# Side-chain recognition between an antibody Fv and an Aeromonas NlpC/P60 protein

The target is an NlpC/P60 domain-containing protein from Aeromonas.

Target sequence (residues cited without a prefix): MVNCDDLIGTRFEYGGRTPGVALDCYGLLMELYRRAYGISLPDYSSPTSAAEISALMRGQLHLWRPVEDVEPGVVLFMRLGRFTHVAMYLGDDEFIHTSEVTGGVCRERLSNWINRIEGLYRYAAQNPTDHPVCDHQEPSGP

Starting Fv (heavy chain H: and light chain L:, each numbered sequentially): VH: QITLKESGPTLVKPTQTLTLTCTFSGFSVNTDGLDGSWIRQPPGKALEWLALIDYEDDKANNPSLKSRLTVTKDTSKNQVVLTMTNMDPVDTATYYCARTTSPLAFDYWGQGTLVTVSS VL: DIQMTQSPSSLSTSVGDRVTITCRASQGSNNALAWYQQKPGKAPKLLIYEVNYLQSGVASRFSGSGSGTDFTFTISSLQPEDVATYFCQQFLNNTFTFGQGTKLEIK

Predicted complex (target, then binder):
Amino acid sequence: MVNCDDLIGTRFEYGGRTPGVALDCYGLLMELYRRAYGISLPDYSSPTSAAEISALMRGQLHLWRPVEDVEPGVVLFMRLGRFTHVAMYLGDDEFIHTSEVTGGVCRERLSNWINRIEGLYRYAAQNPTDHPVCDHQEPSGP
Amino acid sequence: QITLKESGPTLVKPTQTLTLTCTFSGFSVNTDGLDGSWIRQPPGKALEWLALIDYEDDKANNPSLKSRLTVTKDTSKNQVVLTMTNMDPVDTATYYCARTTSPLAFDYWGQGTLVTVSS
Amino acid sequence: DIQMTQSPSSLSTSVGDRVTITCRASQGSNNALAWYQQKPGKAPKLLIYEVNYLQSGVASRFSGSGSGTDFTFTISSLQPEDVATYFCQQFLNNTFTFGQGTKLEIK
Repeated sequence: MVNCDDLIGTRFEYGGRTPGVALDCYGLLMELYRRAYGISLPDYSSPTSAAEISALMRGQLHLWRPVEDVEPGVVLFMRLGRFTHVAMYLGDDEFIHTSEVTGGVCRERLSNWINRIEGLYRYAAQNPTDHPVCDHQEPSGP
Repeated sequence: QITLKESGPTLVKPTQTLTLTCTFSGFSVNTDGLDGSWIRQPPGKALEWLALIDYEDDKANNPSLKSRLTVTKDTSKNQVVLTMTNMDPVDTATYYCARTTSPLAFDYWGQGTLVTVSS
Repeated sequence: DIQMTQSPSSLSTSVGDRVTITCRASQGSNNALAWYQQKPGKAPKLLIYEVNYLQSGVASRFSGSGSGTDFTFTISSLQPEDVATYFCQQFLNNTFTFGQGTKLEIK
């Protein structure tokens, strides 16, 4: 289980990449992947809007492998208005995300958002059987 | 009270450009999550979505009509404007403006304006 | 090209009856699906959004269900004021698409 309690309340900011200071939804996903799997996701140009984040995620979809089951550590590609948004499932009907609307990193119940799920994914370079780790594992470079 | 009102010509000749204005009351067209949309309905036929513009001027268009449509917003007048080029008799329809919400539905509609395209 | 097909195209039934209208999408949906009521000479009125959420001010006899490509709209007990044409609407691939409509009449 990924420990993400210290991330809760981190302020939302487009292009934010610094836990405890500011994150956007992709920046949060980058930090979660570093913690859970030791993987450094690609860092792209700093988006300034939901439309730019959506284009970023759609443009990199070939790097993501679709999965069938909702398990802890699975990435949720979700609809937020007209745009693609990303979150991570934590288990027990909870996911973690951040957006301009939430103002910061928070947990939400998956069952309240089920009609907005566009797809379930894992990063394609990730081992198909990997599960999140909950210890002092250091992030690895590529 | 939220109201939307279409205004513009009701008769247009083939090849002319149609310009329609939607005036919004009771909310600002510059509100996050509340977009301005245009939808048309030919007599006795299905509704056809045309275009939208959001609070940051991001736009979406019906792909089958994209080359003919321009949508713009005048925040100071609380208006959304549709321009449709090269009108043809098949474009005869009632034109509605509507408000698009975050759940991707149209919660408020204008009364509509019938635009007839004929010689 | 996304198409929404409604069934039936018309329906005549009695006050108090349960009414079921279906909508089928030609491509898989992300559940951005809504239902509208339209009376002659009037603009459509939103009833249901995101498959099964009731719009504010809409009677509880109206409901929606479904997933994937198949969606259902239900009136649990038909009232005289429910005579209208009903449309589904989907959002997919940055495009809104409407069904062709179902005309509902009372015998």

All structures and binding outcomes described here are computed predictions, not measurements.

## Step 1. L:A32S and L:N93G

Following L:A32S and L:N93G, the complex is predicted to be far less stable. In the starting design, L:Ala32 of CDR-L1 rests against the target's Arg79, while L:Asn93 of CDR-L3 has no regular partner. The variant cannot be placed reliably on the target. A hydroxyl may disturb the alanine's contact, or glycine may loosen its loop. The starting design remains the parent sequence.

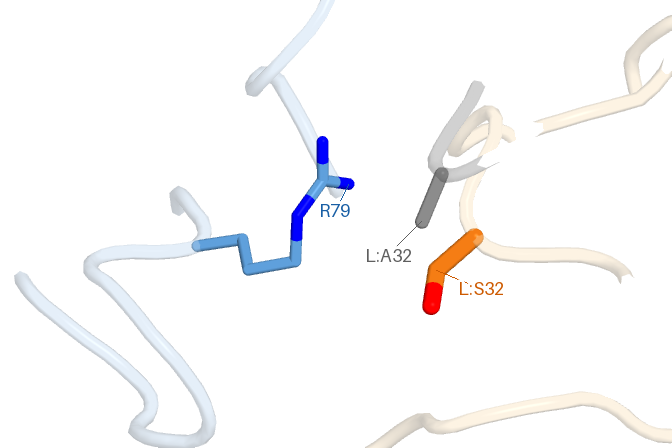
L:A32S beside Arg79, with the old side chain gray, the new one orange and the target residue blue. Throughout, dashed lines are the polar contacts of just the one model drawn; the description keeps to bonds found in a majority of the models.

## Step 2. H:D32V and L:N94Q

With H:D32V and L:N94Q, predicted affinity is sharply up. In CDR-H1, H:Asp32 holds a negative charge near Glu100; valine removes it and packs against Glu100 and Val101. In CDR-L3, L:Asn94 only grazes Arg82, whereas glutamine, one methylene longer, hydrogen-bonds to its backbone and side chain. H:Glu56 also gains packing and a hydrogen bond with Tyr14. Relieved repulsion and better reach may both contribute, and both mutations enter the parent sequence.

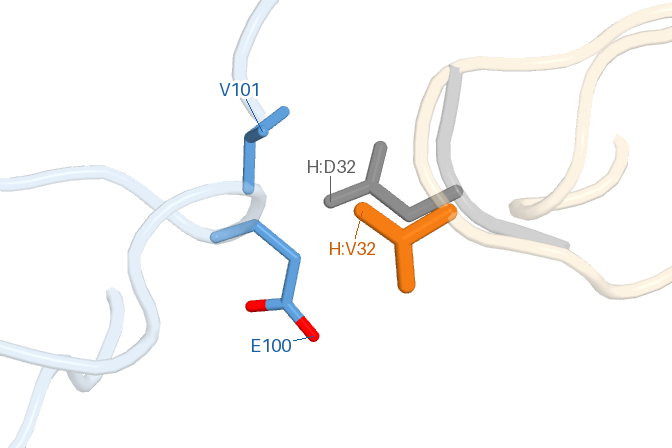
H:D32V beside Glu100 and Val101, with the old binder laid onto the new pose.

## Step 3. H:D35S and H:Y55F

As a result of H:D35S and H:Y55F, much predicted affinity is lost. Serine cannot reproduce the salt bridge from H:Asp35 of CDR-H1 to Arg82, and phenylalanine lacks the hydroxyl of H:Tyr55, a CDR-H2 residue that brushes Tyr14 and Glu100. No dependable pose emerges to show which matters more, and neither mutation is kept.

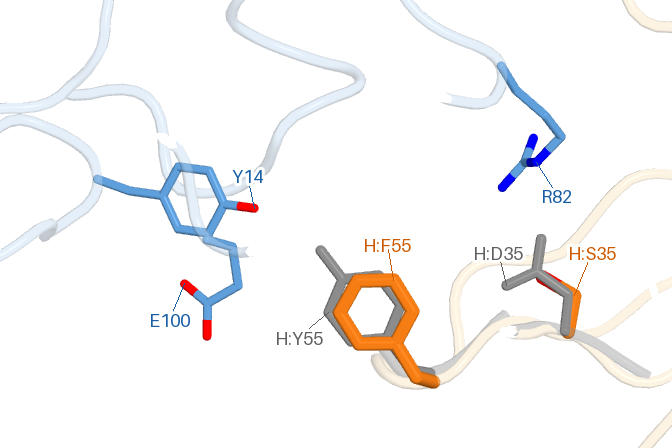
H:Y55F and H:D35S near Tyr14, Arg82 and Glu100, with the variant laid onto the earlier pose.

## Step 4. H:S102K and H:P103S

After H:S102K and H:P103S in CDR-H3, the binder is expected to lose affinity relative to the parent sequence. Lysine turns a marginal contact into packing with Leu80 and Val101 and a main-chain hydrogen bond with Gly81. H:Pro103 skims Arg79, and its replacement skims Arg116. These contacts do not explain the loss; added positive charge near arginines or a more flexible loop might. The pair is dropped.

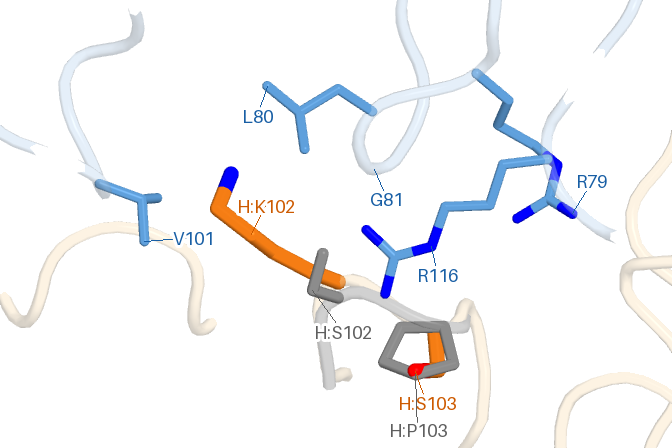
H:S102K and H:P103S among Arg79, Leu80, Gly81, Val101 and Arg116.

## Step 5. H:P103L and L:Y53S

Following H:P103L and L:Y53S, the modelled complex is about equally stable. Leucine exchanges proline's faint contact with Arg79 for packing against Arg116, while serine in CDR-L2 gives up tyrosine's light touch on Asn112 and Asn115. The effects may be small or may cancel, and the parent sequence stands.

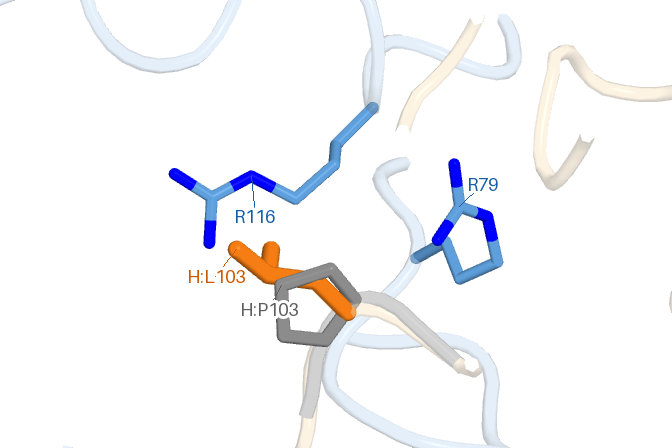
H:P103L with Arg79 and Arg116.

## Step 6. H:L104G and L:Q94N

With H:L104G and L:Q94N, predicted affinity is sharply down. H:Leu104 of CDR-H3 lies across Arg79, Gly81 and Arg82, and glycine has no side chain to cover them. Restoring L:Asn94 probably also forfeits glutamine's hydrogen bonds to Arg82, although the variant's position is too uncertain to tell. Neither mutation is retained.

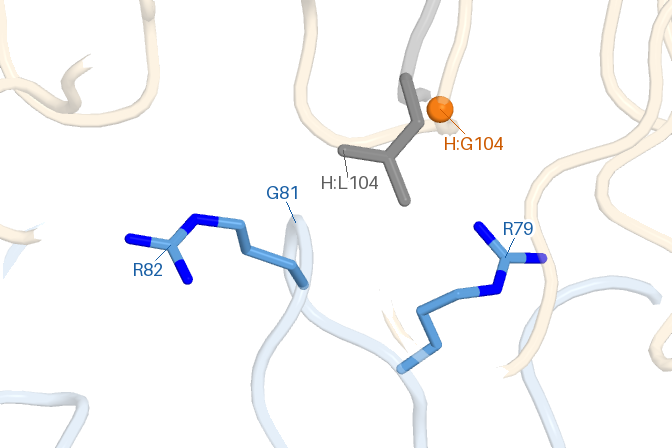
H:L104G with Arg79, Gly81 and Arg82.

## Step 7. H:S102L

As a result of H:S102L, predicted affinity is gained. Serine scarcely reaches Arg79, Leu80 and Gly81, whereas leucine settles against Leu80 and Val101. Lysine meets the same pair in step 4, but leucine presumably buries these nonpolar side chains without the cost of a charge. The gain belongs to this one mutation, which joins the parent sequence.

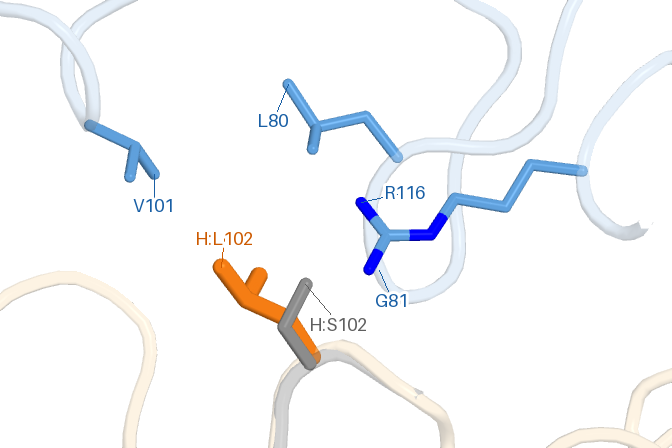
H:S102L among Leu80, Gly81, Val101 and Arg116.

## Step 8. L:N30D

After L:N30D in CDR-L1, the binder is expected to roughly match the parent sequence in affinity. Asparagine's backbone hydrogen bond with Arg79 disappears, and aspartate sits near the like-charged Glu118. Both changes look unfavorable, so the level result suggests that this position contributes little. Asparagine stays.

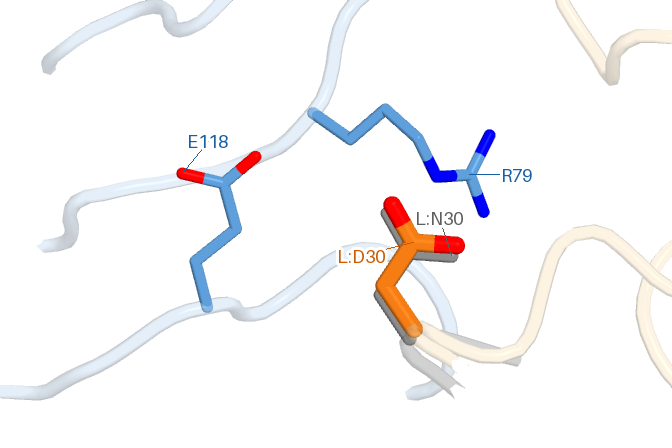
L:N30D with Arg79 and Glu118.

## Step 9. H:D35E and H:L104D

Following H:D35E and H:L104D, the complex is predicted to be far less stable. H:Asp35 by now hardly meets Arg82, and the longer glutamate reaches it to form a salt bridge. H:Asp104 bridges to Arg79 but retains leucine's packing only at Gly81. The new ion pairs may not repay the lost nonpolar cover and the cost of stripping water from carboxylates. Both mutations are discarded.

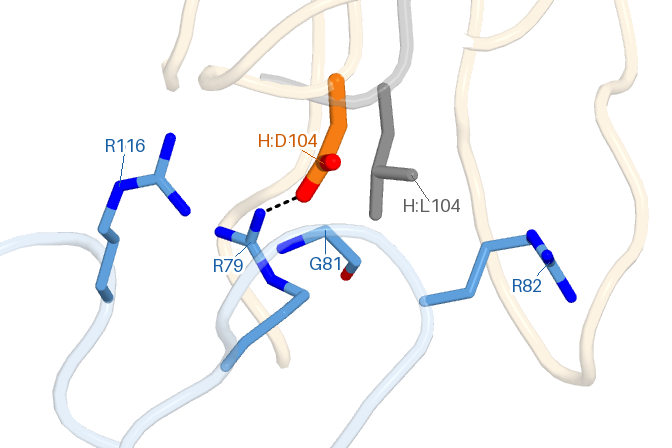
H:L104D among Arg79, Gly81, Arg82 and Arg116.

## Step 10. H:P103E and L:Y53N

With H:P103E and L:Y53N, predicted affinity is up. Where proline only grazes Arg79 and Arg116, glutamate forms a salt bridge with Arg116 on a target helix. L:Tyr53 brushes Ser111, Asn112 and Asn115, and asparagine keeps just the last of these. The salt bridge is the likelier cause, though it is not tested alone. Both mutations are carried forward.

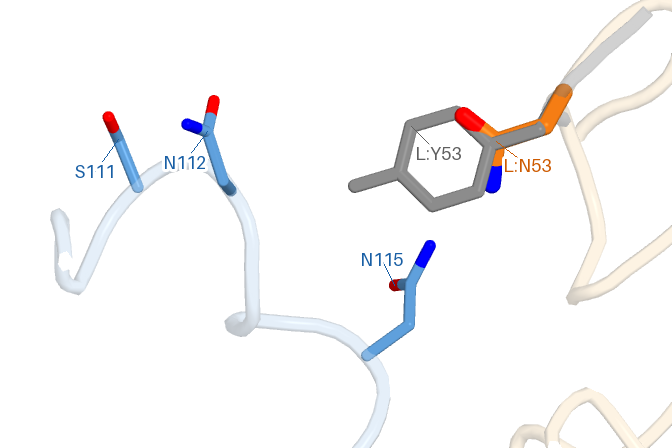
L:Y53N with Ser111, Asn112 and Asn115.

## Step 11. H:E56Y

As a result of H:E56Y in CDR-H2, predicted affinity is lost. Glutamate packs against Tyr14 and hydrogen-bonds to it, despite lying near Glu100. Tyrosine makes such contacts with Glu100 instead. H:Asp35 regains its salt bridge to Arg82, but H:Asp58 loses its own, and H:Val32 leaves Val101. The lost contacts apparently outweigh the relieved repulsion, and glutamate stays.

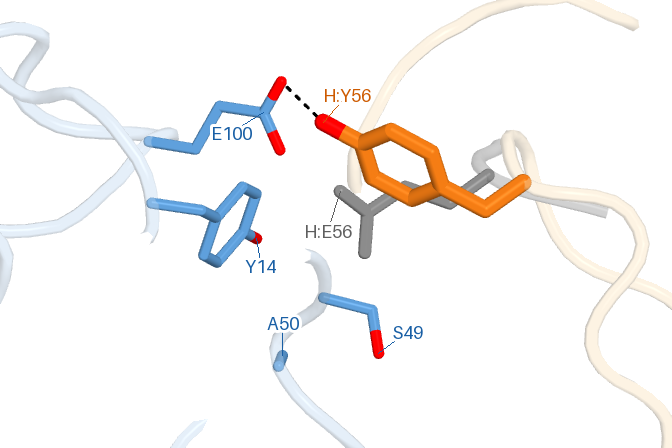
H:E56Y among Tyr14, Ser49, Ala50 and Glu100.

## Step 12. L:E50N

After L:E50N in CDR-L2, the binder is expected to have lower affinity than the parent sequence. Glutamate forms salt bridges with Arg79 and Arg116. Neutral asparagine preserves the backbone hydrogen bond with Asn115 and hydrogen-bonds to Arg79, but loses the charge pairing, which probably accounts for the decline. New contacts between H:Leu102 and Gly81 do not compensate, and the mutation is dropped.

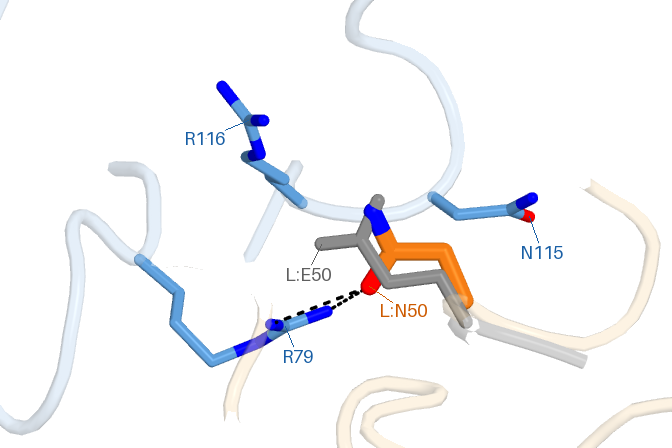
L:E50N with Arg79, Asn115 and Arg116.

## Step 13. H:D35A and H:D58W

Following H:D35A and H:D58W, the modelled complex is far less stable. Alanine loses a faint contact with Arg82, and tryptophan in CDR-H2 replaces a salt bridge to that arginine with packing. Removing both carboxylates plausibly leaves its charge poorly balanced. The parent sequence is unchanged.

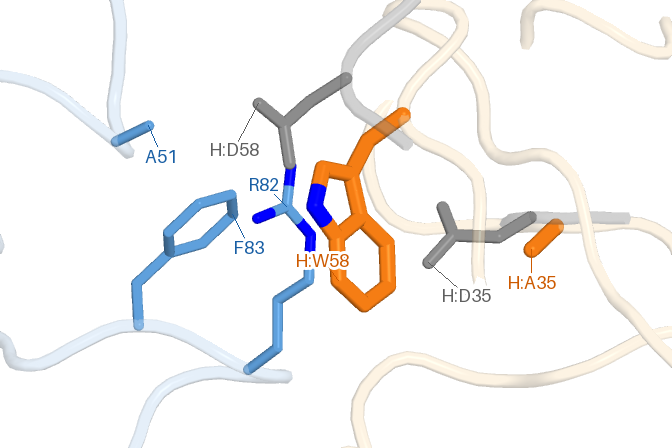
H:D58W and H:D35A with Ala51, Arg82 and Phe83.

## Step 14. H:L104F and L:A32V

With H:L104F and L:A32V, predicted affinity is sharply down. Both original side chains press against Arg79, with leucine also covering Gly81 and Arg82. The replacements remain nonpolar but are larger, which suggests crowding, though there is no trustworthy pose to confirm it. Neither is kept.

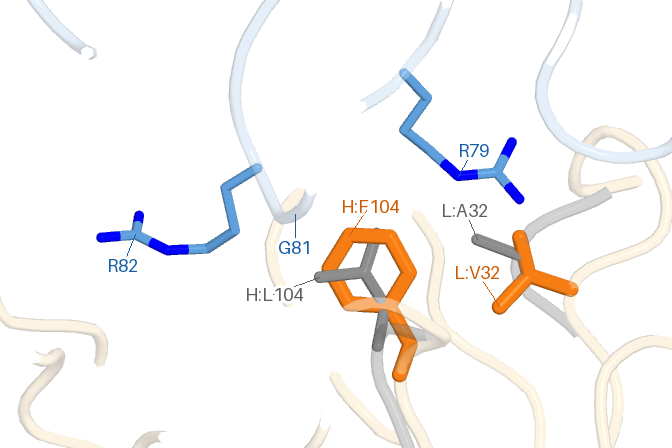
H:L104F and L:A32V with Arg79, Gly81 and Arg82.

## Step 15. H:E56R and H:D58W

As a result of H:E56R and H:D58W, predicted affinity is lost. Arginine pairs with Glu100 and still leans on Tyr14, but without glutamate's hydrogen bond. Tryptophan spreads over Ala51, Arg82 and Phe83 at the expense of the Arg82 salt bridge. Even with a new hydrogen bond from H:Tyr55 to Glu100, the original polar contacts seem worth more. Both mutations are set aside.

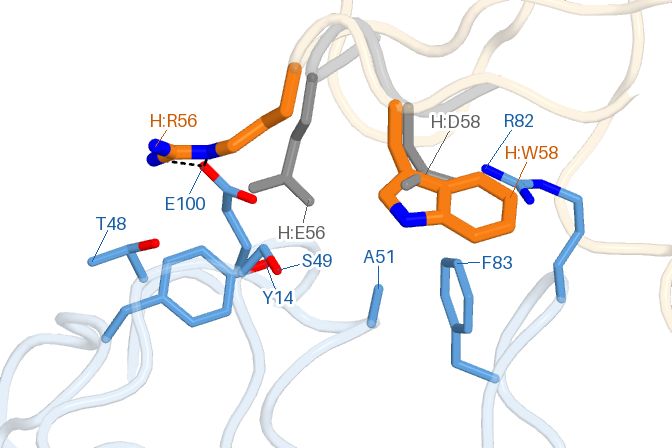
H:E56R and H:D58W among Tyr14, Ala51, Arg82, Phe83 and Glu100.

## Step 16. H:D35G and L:F91E

After H:D35G and L:F91E, the binder is expected to show about the affinity of the parent sequence. Glycine gives up a marginal contact with Arg82, and glutamate in CDR-L3 only skims the arginine that L:Phe91 packs against. New packing may compensate: H:Asp58 with Phe83, H:Leu102 with Gly81 and L:Gln94 with Arg82. The net charge nearby is also preserved. The pair is not adopted.

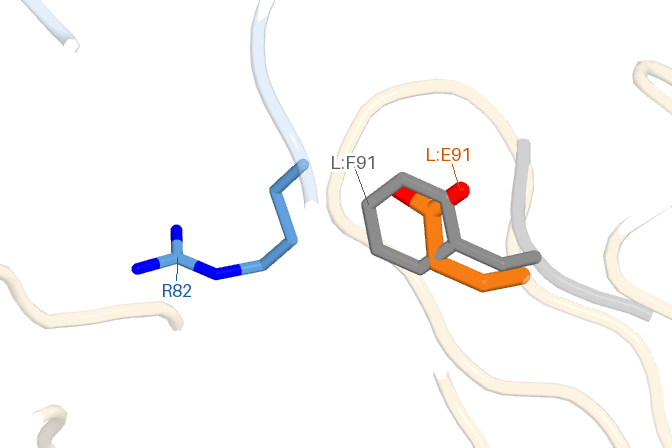
L:F91E beside Arg82.

## Step 17. H:D54E and H:Y55F

Following H:D54E and H:Y55F in CDR-H2, the complex is predicted to be less stable. Glutamate retains aspartate's packing and salt bridge with Arg82, and phenylalanine rests on Glu100, which tyrosine only brushes. However, neighboring H:Glu56 loses its hold on Tyr14, possibly through a shift in the loop. The parent sequence stands.

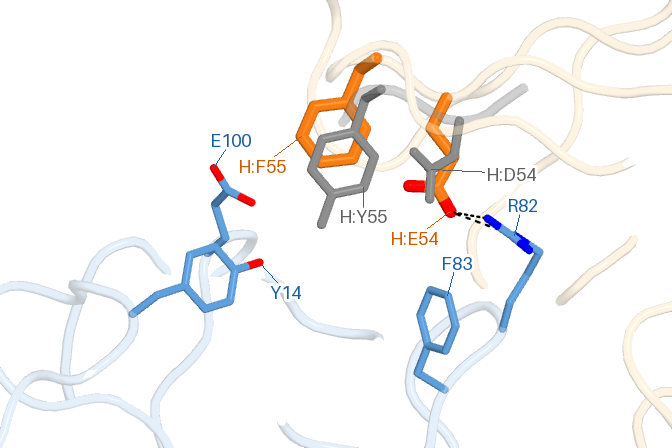
H:D54E and H:Y55F with Tyr14, Arg82, Phe83 and Glu100.

## The resulting design

The best design carries H:D32V, H:S102L, H:P103E, L:Y53N and L:N94Q. It is predicted to bind far better than the start, with a confidently modelled interface.

Final sequence: VH: QITLKESGPTLVKPTQTLTLTCTFSGFSVNTVGLDGSWIRQPPGKALEWLALIDYEDDKANNPSLKSRLTVTKDTSKNQVVLTMTNMDPVDTATYYCARTTLELAFDYWGQGTLVTVSS VL: DIQMTQSPSSLSTSVGDRVTITCRASQGSNNALAWYQQKPGKAPKLLIYEVNNLQSGVASRFSGSGSGTDFTFTISSLQPEDVATYFCQQFLNQTFTFGQGTKLEIK

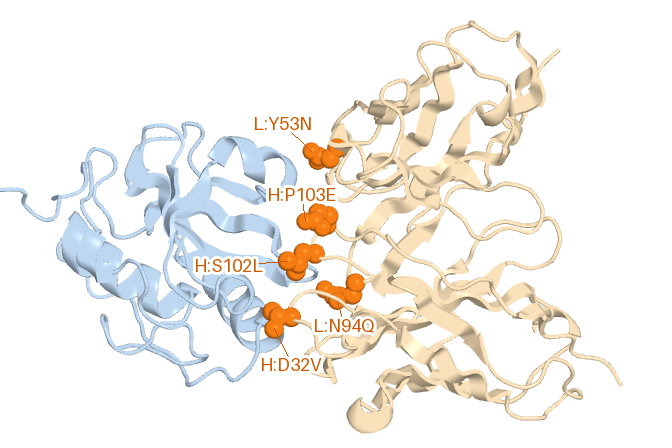
The final complex, with the target pale blue, the binder pale orange and side chains that differ from the start as orange spheres.

## What the target wants from a binder

The predictions favor acidic side chains around the target's arginines: H:Asp54 and H:Asp58 for Arg82, L:Glu50 for Arg79 and Arg116, and probably H:Glu103 for Arg116. They pair these with fitted nonpolar contacts: H:Leu104 across Arg79, Gly81 and Arg82, a small L:Ala32 against Arg79, H:Leu102 on Leu80 and Val101, and an uncharged H:Val32 beside Glu100. Hydrogen bonds from L:Gln94 to Arg82, H:Glu56 to Tyr14 and L:Asn52 to Asn115 complete the site.

Variants fare worse when they neutralize L:Glu50, trade H:Asp58 for an aromatic ring or lose the hydrogen bond to Tyr14. Shrinking, enlarging or charging H:Leu104 and enlarging L:Ala32 also look best avoided, although these changes, like that at H:Asp58, occur only alongside other mutations. A new salt bridge or broader contact offers no predicted gain here when it displaces one of these interactions.